The target is a peptidyl-prolyl cis-trans isomerase, an enzyme that helps proteins fold by interconverting the cis and trans forms of peptide bonds before proline.

Target sequence: MTRWMAVLALAASVSVGQAQAQQAPQADPQNTLVLETTKGRILIALRTDLAPKHAERLKMLAREGYYNNVPFHRVIPGFMAQTGDGTRGDGTGGSKYPNLKAEFSKERFTRGVVGMARSMNPDSANSQFYIVYADAPHLNNDYTVVGRVIGGMDVADKLKPGEPVRDPDRITKMTVQSDGR

The binder is a nanobody, numbered sequentially along its chain, and it starts as: DVQLVESGGGLVQPGGSLRLSCAASGRISSDNAFGWFRQAPGKEREFVVAIQEGYIKKDAVSLEGRFTISRDNAKNTVYLQINSLRPEDTAVYYCASDPGLYAVGVKNPLAWTYWGQGTLVTVSS

The site combines target strands carrying Arg74, Phe79, Met80, Gln82 and Tyr130, a helix with His138 and Leu139, and loops around Gly91, Met120 and Tyr143. The nanobody's CDR2 lies against target Met120, while its CDR3 covers most of the rest.

All structures and binding effects here come from computed models, with nothing measured. Each round changes the baseline, the best design so far.

Binder Tyr102 in CDR3 rests against target Gly93, Ala117, Arg118, Asn126 and Gln128. Would you regret ordering Y102R? Probably, as predicted binding gets worse. Arginine keeps the backbone hydrogen bonds and adds a bond to target Asn99, but loses the ring's packing, which one polar contact apparently cannot replace.

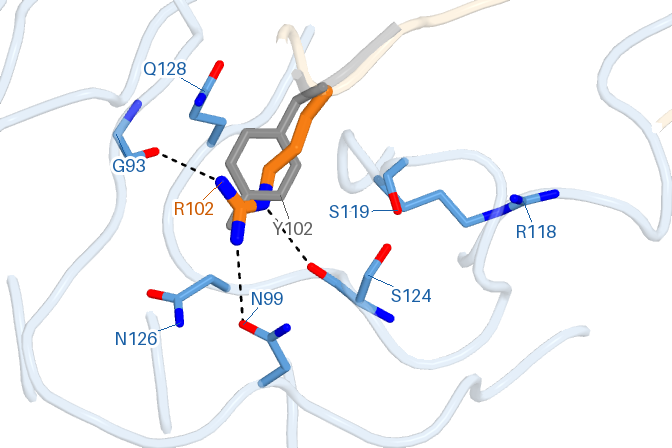
Y102R near target Gly93, Asn99, Arg118 and Gln128, with the old side chain gray, the new one orange and target residues blue. These views use one predicted model apiece and draw its polar contacts as dashes; the description keeps to bonds found in a majority of the models.

Binder Pro99 in CDR3 only grazes target Thr92. Does binding get worse or better with P99S? Better, the model suggests, so Ser99 joins the baseline. Serine just brushes target Glu163, and binder Tyr55 now reaches target Pro122. These contacts explain little, though removing proline's constraint may let the loop settle.

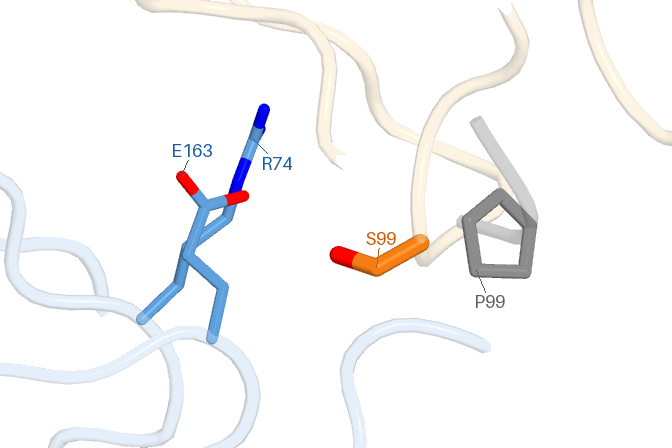
P99S with target Arg74 and Glu163.

Binder Ala111, late in CDR3, hydrogen-bonds through its backbone to target Arg74, while Tyr102 lies against target Ala117, Arg118 and Gln128. How do Y102L and A111L together change affinity? They are predicted to lower it sharply. Leu111 gains contact with Arg74, but the pose shifts, the ring's packing disappears and binder Val104 leaves target Ala117 and Tyr130. Losing the tyrosine is a plausible cause, though the pair cannot be separated.

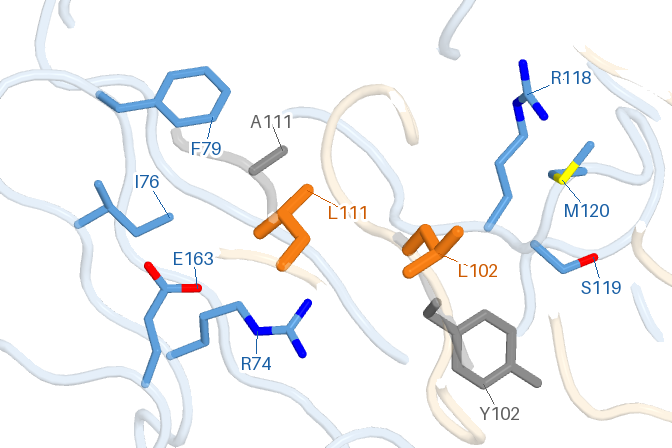
Y102L and A111L with target Arg74, Phe79, Arg118 and Met120.

In CDR3, binder Ala103 makes a backbone hydrogen bond to target Tyr143, and Asn108 bonds to and leans on target His138. Is A103W with N108S enhancing, neutral or detrimental? Detrimental, by prediction. Tryptophan reaches target Arg118 and Met120 but drops the Tyr143 bond, and serine holds no lasting contact. Either loss could matter.

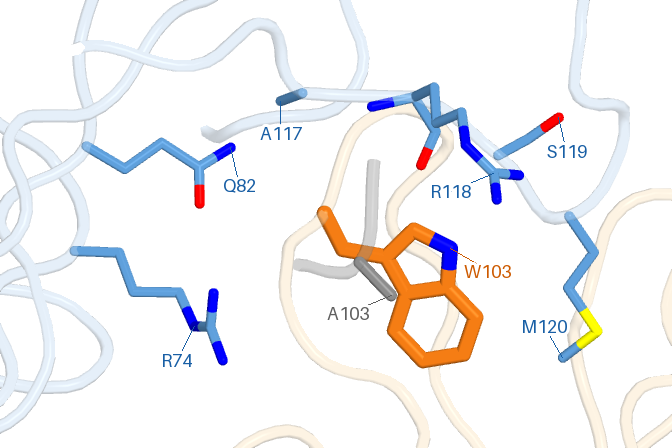
A103W with target Ala117, Arg118 and Met120.

Binder Tyr55 in CDR2 covers target Met120, Asn121 and Pro122, and Asn108 still meets target His138. Is Y55Q with N108D an order to regret? Probably, since modelled binding is far worse. Glutamine loses Pro122, while aspartate keeps the His138 contacts. So small a difference hardly explains the drop, though the missing ring or the new charge might contribute.

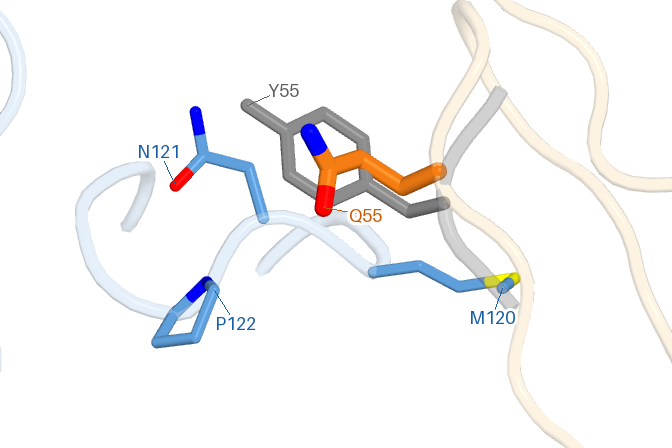
Y55Q with target Met120, Asn121 and Pro122.

Binder Val106 in CDR3 lightly touches target Met120 and Tyr143. Pair V106L with N108T, which replaces the partner of target His138: is binding worse or better? Much worse, in the prediction. Leucine presses on Met120, threonine trades His138 for target Phe79, and binder Tyr55 loses target Pro122. The extra bulk may displace neighbouring contacts.

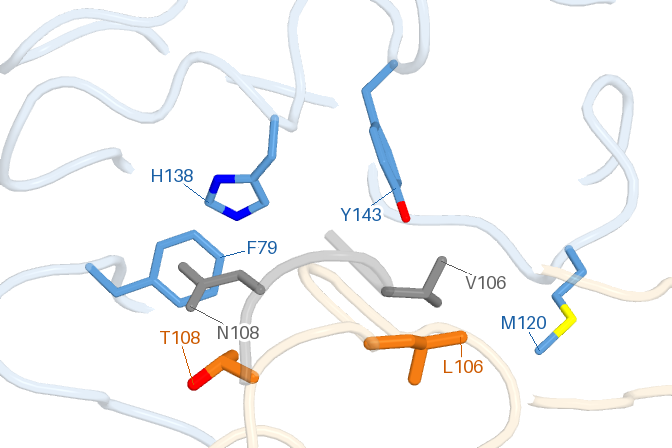
V106L and N108T with target Phe79, Met120, His138 and Tyr143.

Binder Gly105 in CDR3 hydrogen-bonds through its backbone to target Tyr143. What does G105N do to affinity? Computed affinity falls steeply. Asparagine contacts target His138, but the Tyr143 bond goes, as does binder Asn108's hold on His138. This spot probably needs glycine's small size or backbone freedom.

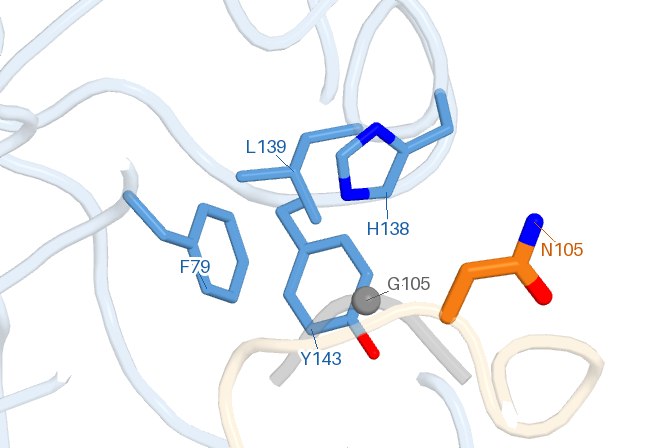
G105N with target Phe79, His138, Leu139 and Tyr143.

Binder Lys57 in CDR2 forms a salt bridge with target Asp142 near the like-charged target Arg118, and Lys107 in CDR3 skims target His138. How would you classify K57R with K107P? As strongly detrimental in the model. Arginine preserves both charge interactions, proline makes no steady contact, and binder Leu110 loses target Phe79. Proline may distort the loop, but it is not tested alone.

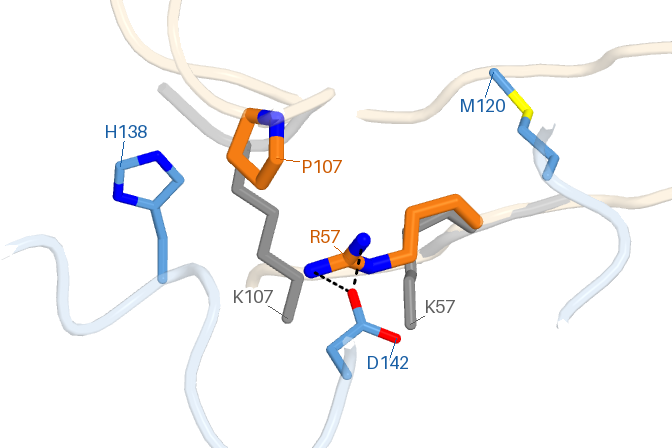
K57R and K107P with target Met120, His138 and Asp142.

Binder Val104 in CDR3 nestles among target Ala117, Tyr130 and Leu139. Would you regret V104Y? Very likely, with predicted binding far worse. Tyrosine lies instead against target Ile76, Phe79 and Met80, and binder Tyr102 loses its backbone bond to target Gln82. The ring seems too large for valine's pocket.

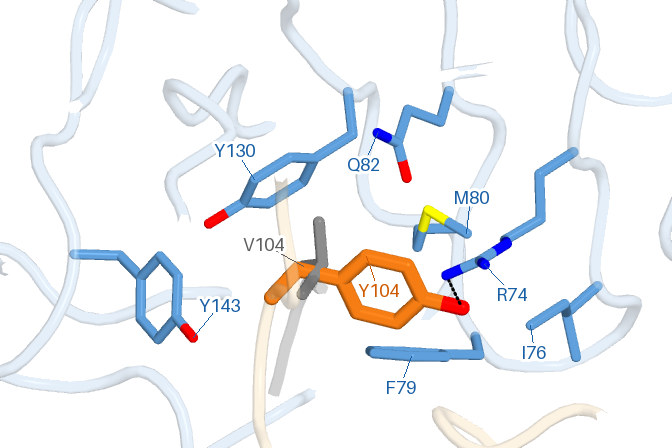
V104Y with target Ile76, Phe79, Met80 and Tyr130.

Binder Tyr55 covers the target's Met120 loop, and Tyr102 meets target Gln82, Ala117, Arg118 and Gln128. Is binding worse or better with Y55I and Y102D? Far worse, by computation. The model cannot place this variant reliably, so its contacts are unknown. Removing both rings plausibly strips away too much packing.

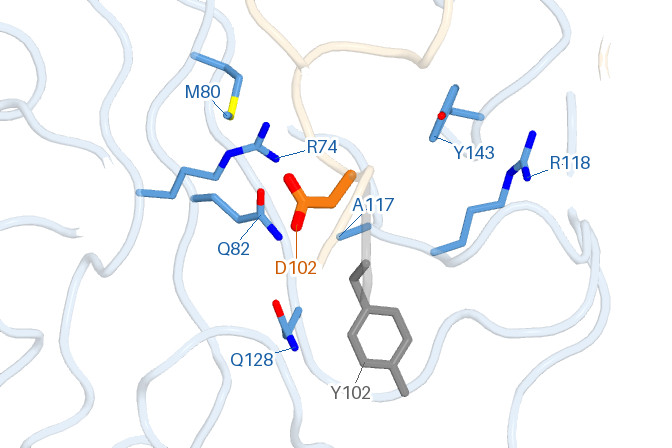
Y102D, laid onto the earlier design's pose, with target Gln82, Ala117, Arg118 and Gln128.

Binder Ile51 in CDR2 hardly reaches target Met120, whereas Leu110 in CDR3 rests on target Phe79. How does I51H with L110G affect affinity? It is expected to lower it. Histidine stays marginal, and glycine loses Phe79, only brushing target Ile76 and Glu163. The lost hydrophobic contact is the likelier cause.

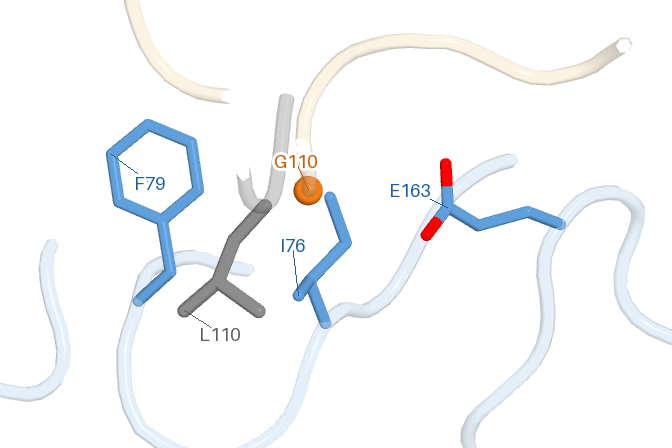
L110G with target Ile76, Phe79 and Glu163.

Binder Thr113 in CDR3 hydrogen-bonds to target Glu163, near Ala111's backbone bond to target Arg74. Is A111W with T113D enhancing, neutral or detrimental? Heavily detrimental, as modelled. Both bonds vanish, along with binder contacts to target Phe79 and His138. Tryptophan may be too bulky, and aspartate may be repelled by Glu163.

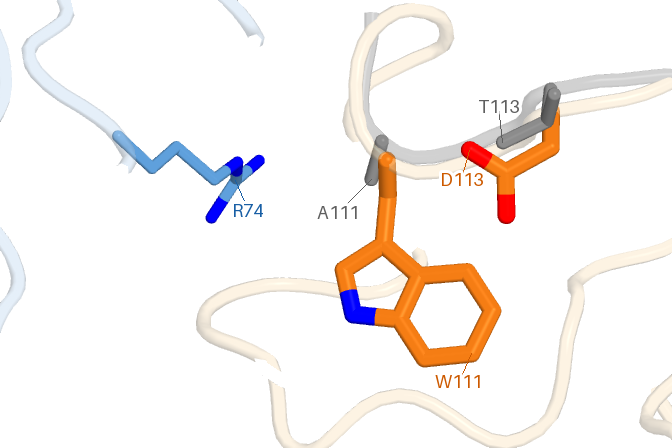
A111W and T113D with target Arg74, the old binder laid onto the new pose.

Binder Gln52 in CDR2 touches target Ser119 and hydrogen-bonds to the backbone of target Met120. Would you regret combining Q52D with A111Y, at the position bonded to target Arg74? Probably, because predicted binding is much worse. Tyrosine keeps that bond and leans on Arg74, but aspartate loses Ser119 and the Met120 bond. It is shorter than glutamine and lacks its hydrogen-bond donor, which may explain part of the loss.

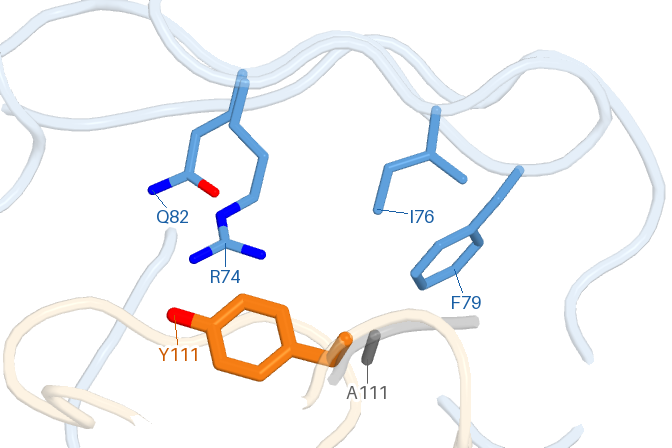
A111Y with target Arg74, Ile76, Phe79 and Gln82.

Binder Leu101 in CDR3 skims target Gly91, Thr92, Arg118 and Ser119, and Ala103's backbone bonds to target Tyr143. Does L101Y with A103I make binding worse or better? Better, in the prediction, and both enter the baseline. Tyr101 settles against Thr92 and Ser119 with a backbone bond to Gly91. Ile103 keeps the Tyr143 bond and adds a backbone bond to Arg118, while binder Val104 gains target Met80. Together they seem to seat the loop more snugly.

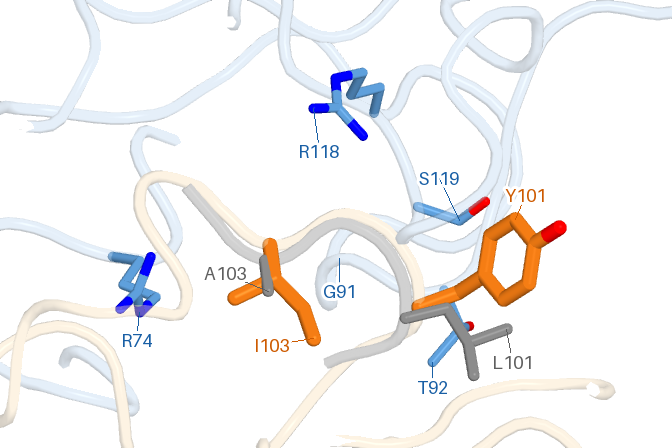
L101Y and A103I with target Gly91, Thr92, Arg118 and Ser119.

Binder Gly100 in CDR3 sits loosely beside target Asp90, Gly91 and Thr92, and Ala111 still bonds to target Arg74. How do G100T and A111I change affinity? They raise predicted affinity, and both are kept. Threonine contacts Gly91, and isoleucine retains the Arg74 bond while reaching target Ile76 and Phe79. The added packing apparently outweighs binder Asn108's loss of target His138, though neither change can be credited alone.

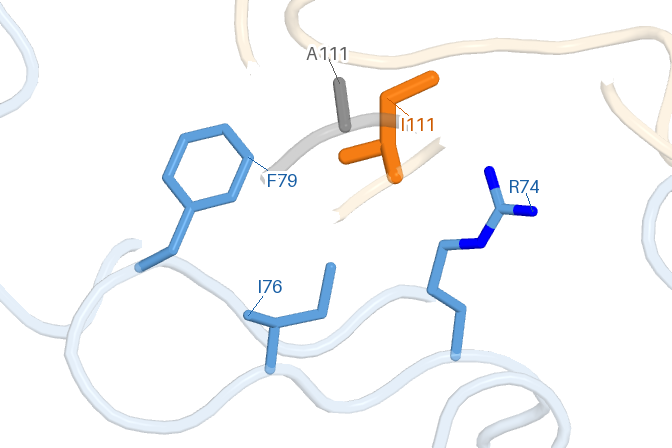
A111I with target Arg74, Ile76 and Phe79.

Binder Ile51 remains at the fringe of target Met120. Is I51Y enhancing, neutral or detrimental? About neutral, by prediction, so the baseline keeps isoleucine. Tyrosine makes just as little contact, suggesting that this side chain contributes little to the interface.

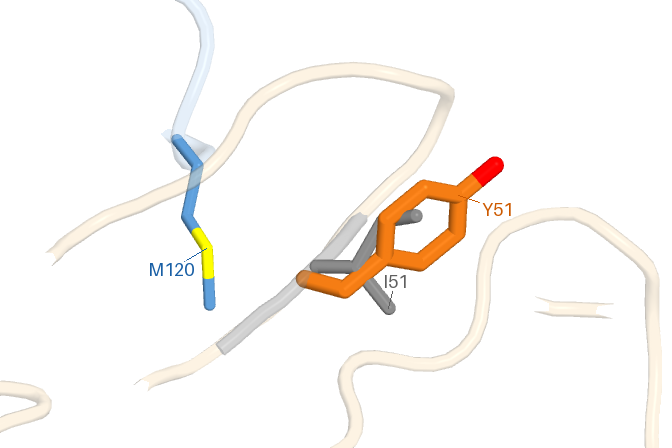
I51Y with target Met120.

Binder Val104 sits among target Met80, Ala117, Tyr130 and Leu139, beside Gly105's bond to target Tyr143. Would you regret V104N with G105L? Probably, as computed binding is far worse. Asparagine leaves the pocket for Tyr143, leucine meets target Phe79, and the backbone bonds of binder positions 103 and 105 disappear. A polar group likely suits this greasy pocket poorly, and replacing the glycine again seems disruptive.

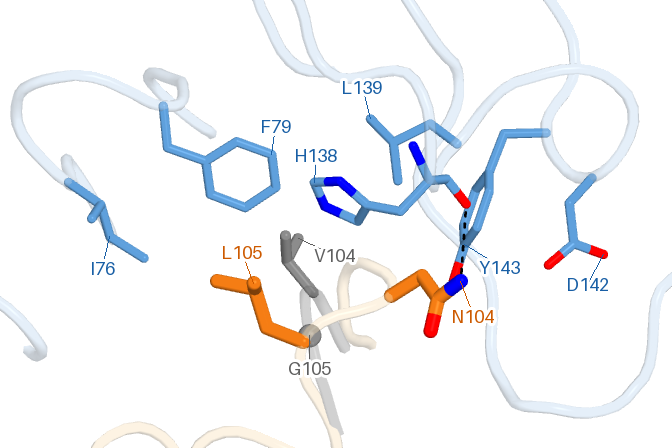
V104N and G105L with target Phe79, Leu139 and Tyr143, the old binder laid onto the new pose.

The best design carries P99S, G100T, L101Y, A103I and A111I. Its modelled interface is confident, and its predicted binding is far better than the starting design's.

Final sequence: DVQLVESGGGLVQPGGSLRLSCAASGRISSDNAFGWFRQAPGKEREFVVAIQEGYIKKDAVSLEGRFTISRDNAKNTVYLQINSLRPEDTAVYYCASDSTYYIVGVKNPLIWTYWGQGTLVTVSS

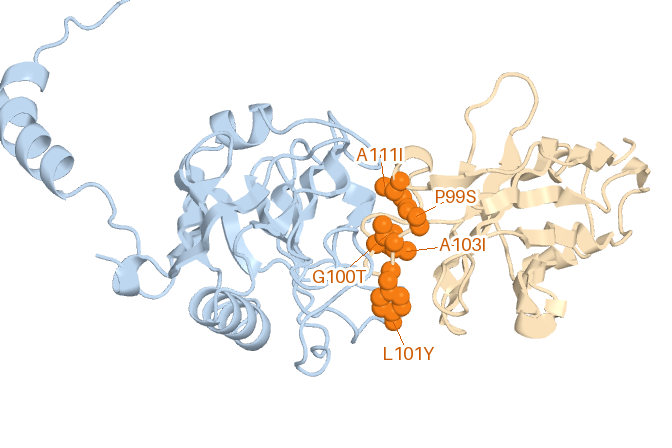
The final complex, with the target pale blue, the binder pale orange and side chains that differ from the start as orange spheres.

What does this target want from a binder? The predictions favor a CDR3 core with tyrosine at 102 against target Ala117, Arg118 and Gln128, a compact hydrophobic valine at 104 near target Tyr130 and Leu139, and glycine at 105 bonded to target Tyr143. Around it they favor serine over proline at 99 and, on evidence from pairs, Thr100 and Tyr101 along the target's Gly91 loop, isoleucine at 103, and Leu110 and Ile111 over target Ile76 and Phe79. In CDR2 they support keeping Gln52 and Tyr55 against target Met120, again from paired changes.

The predictions argue against removing the ring at 102, putting a large or polar residue at 104, or adding a side chain at 105. Big aromatics at 103 or 111, proline at 107 and the new aspartates also call for caution, although each appears only alongside another change.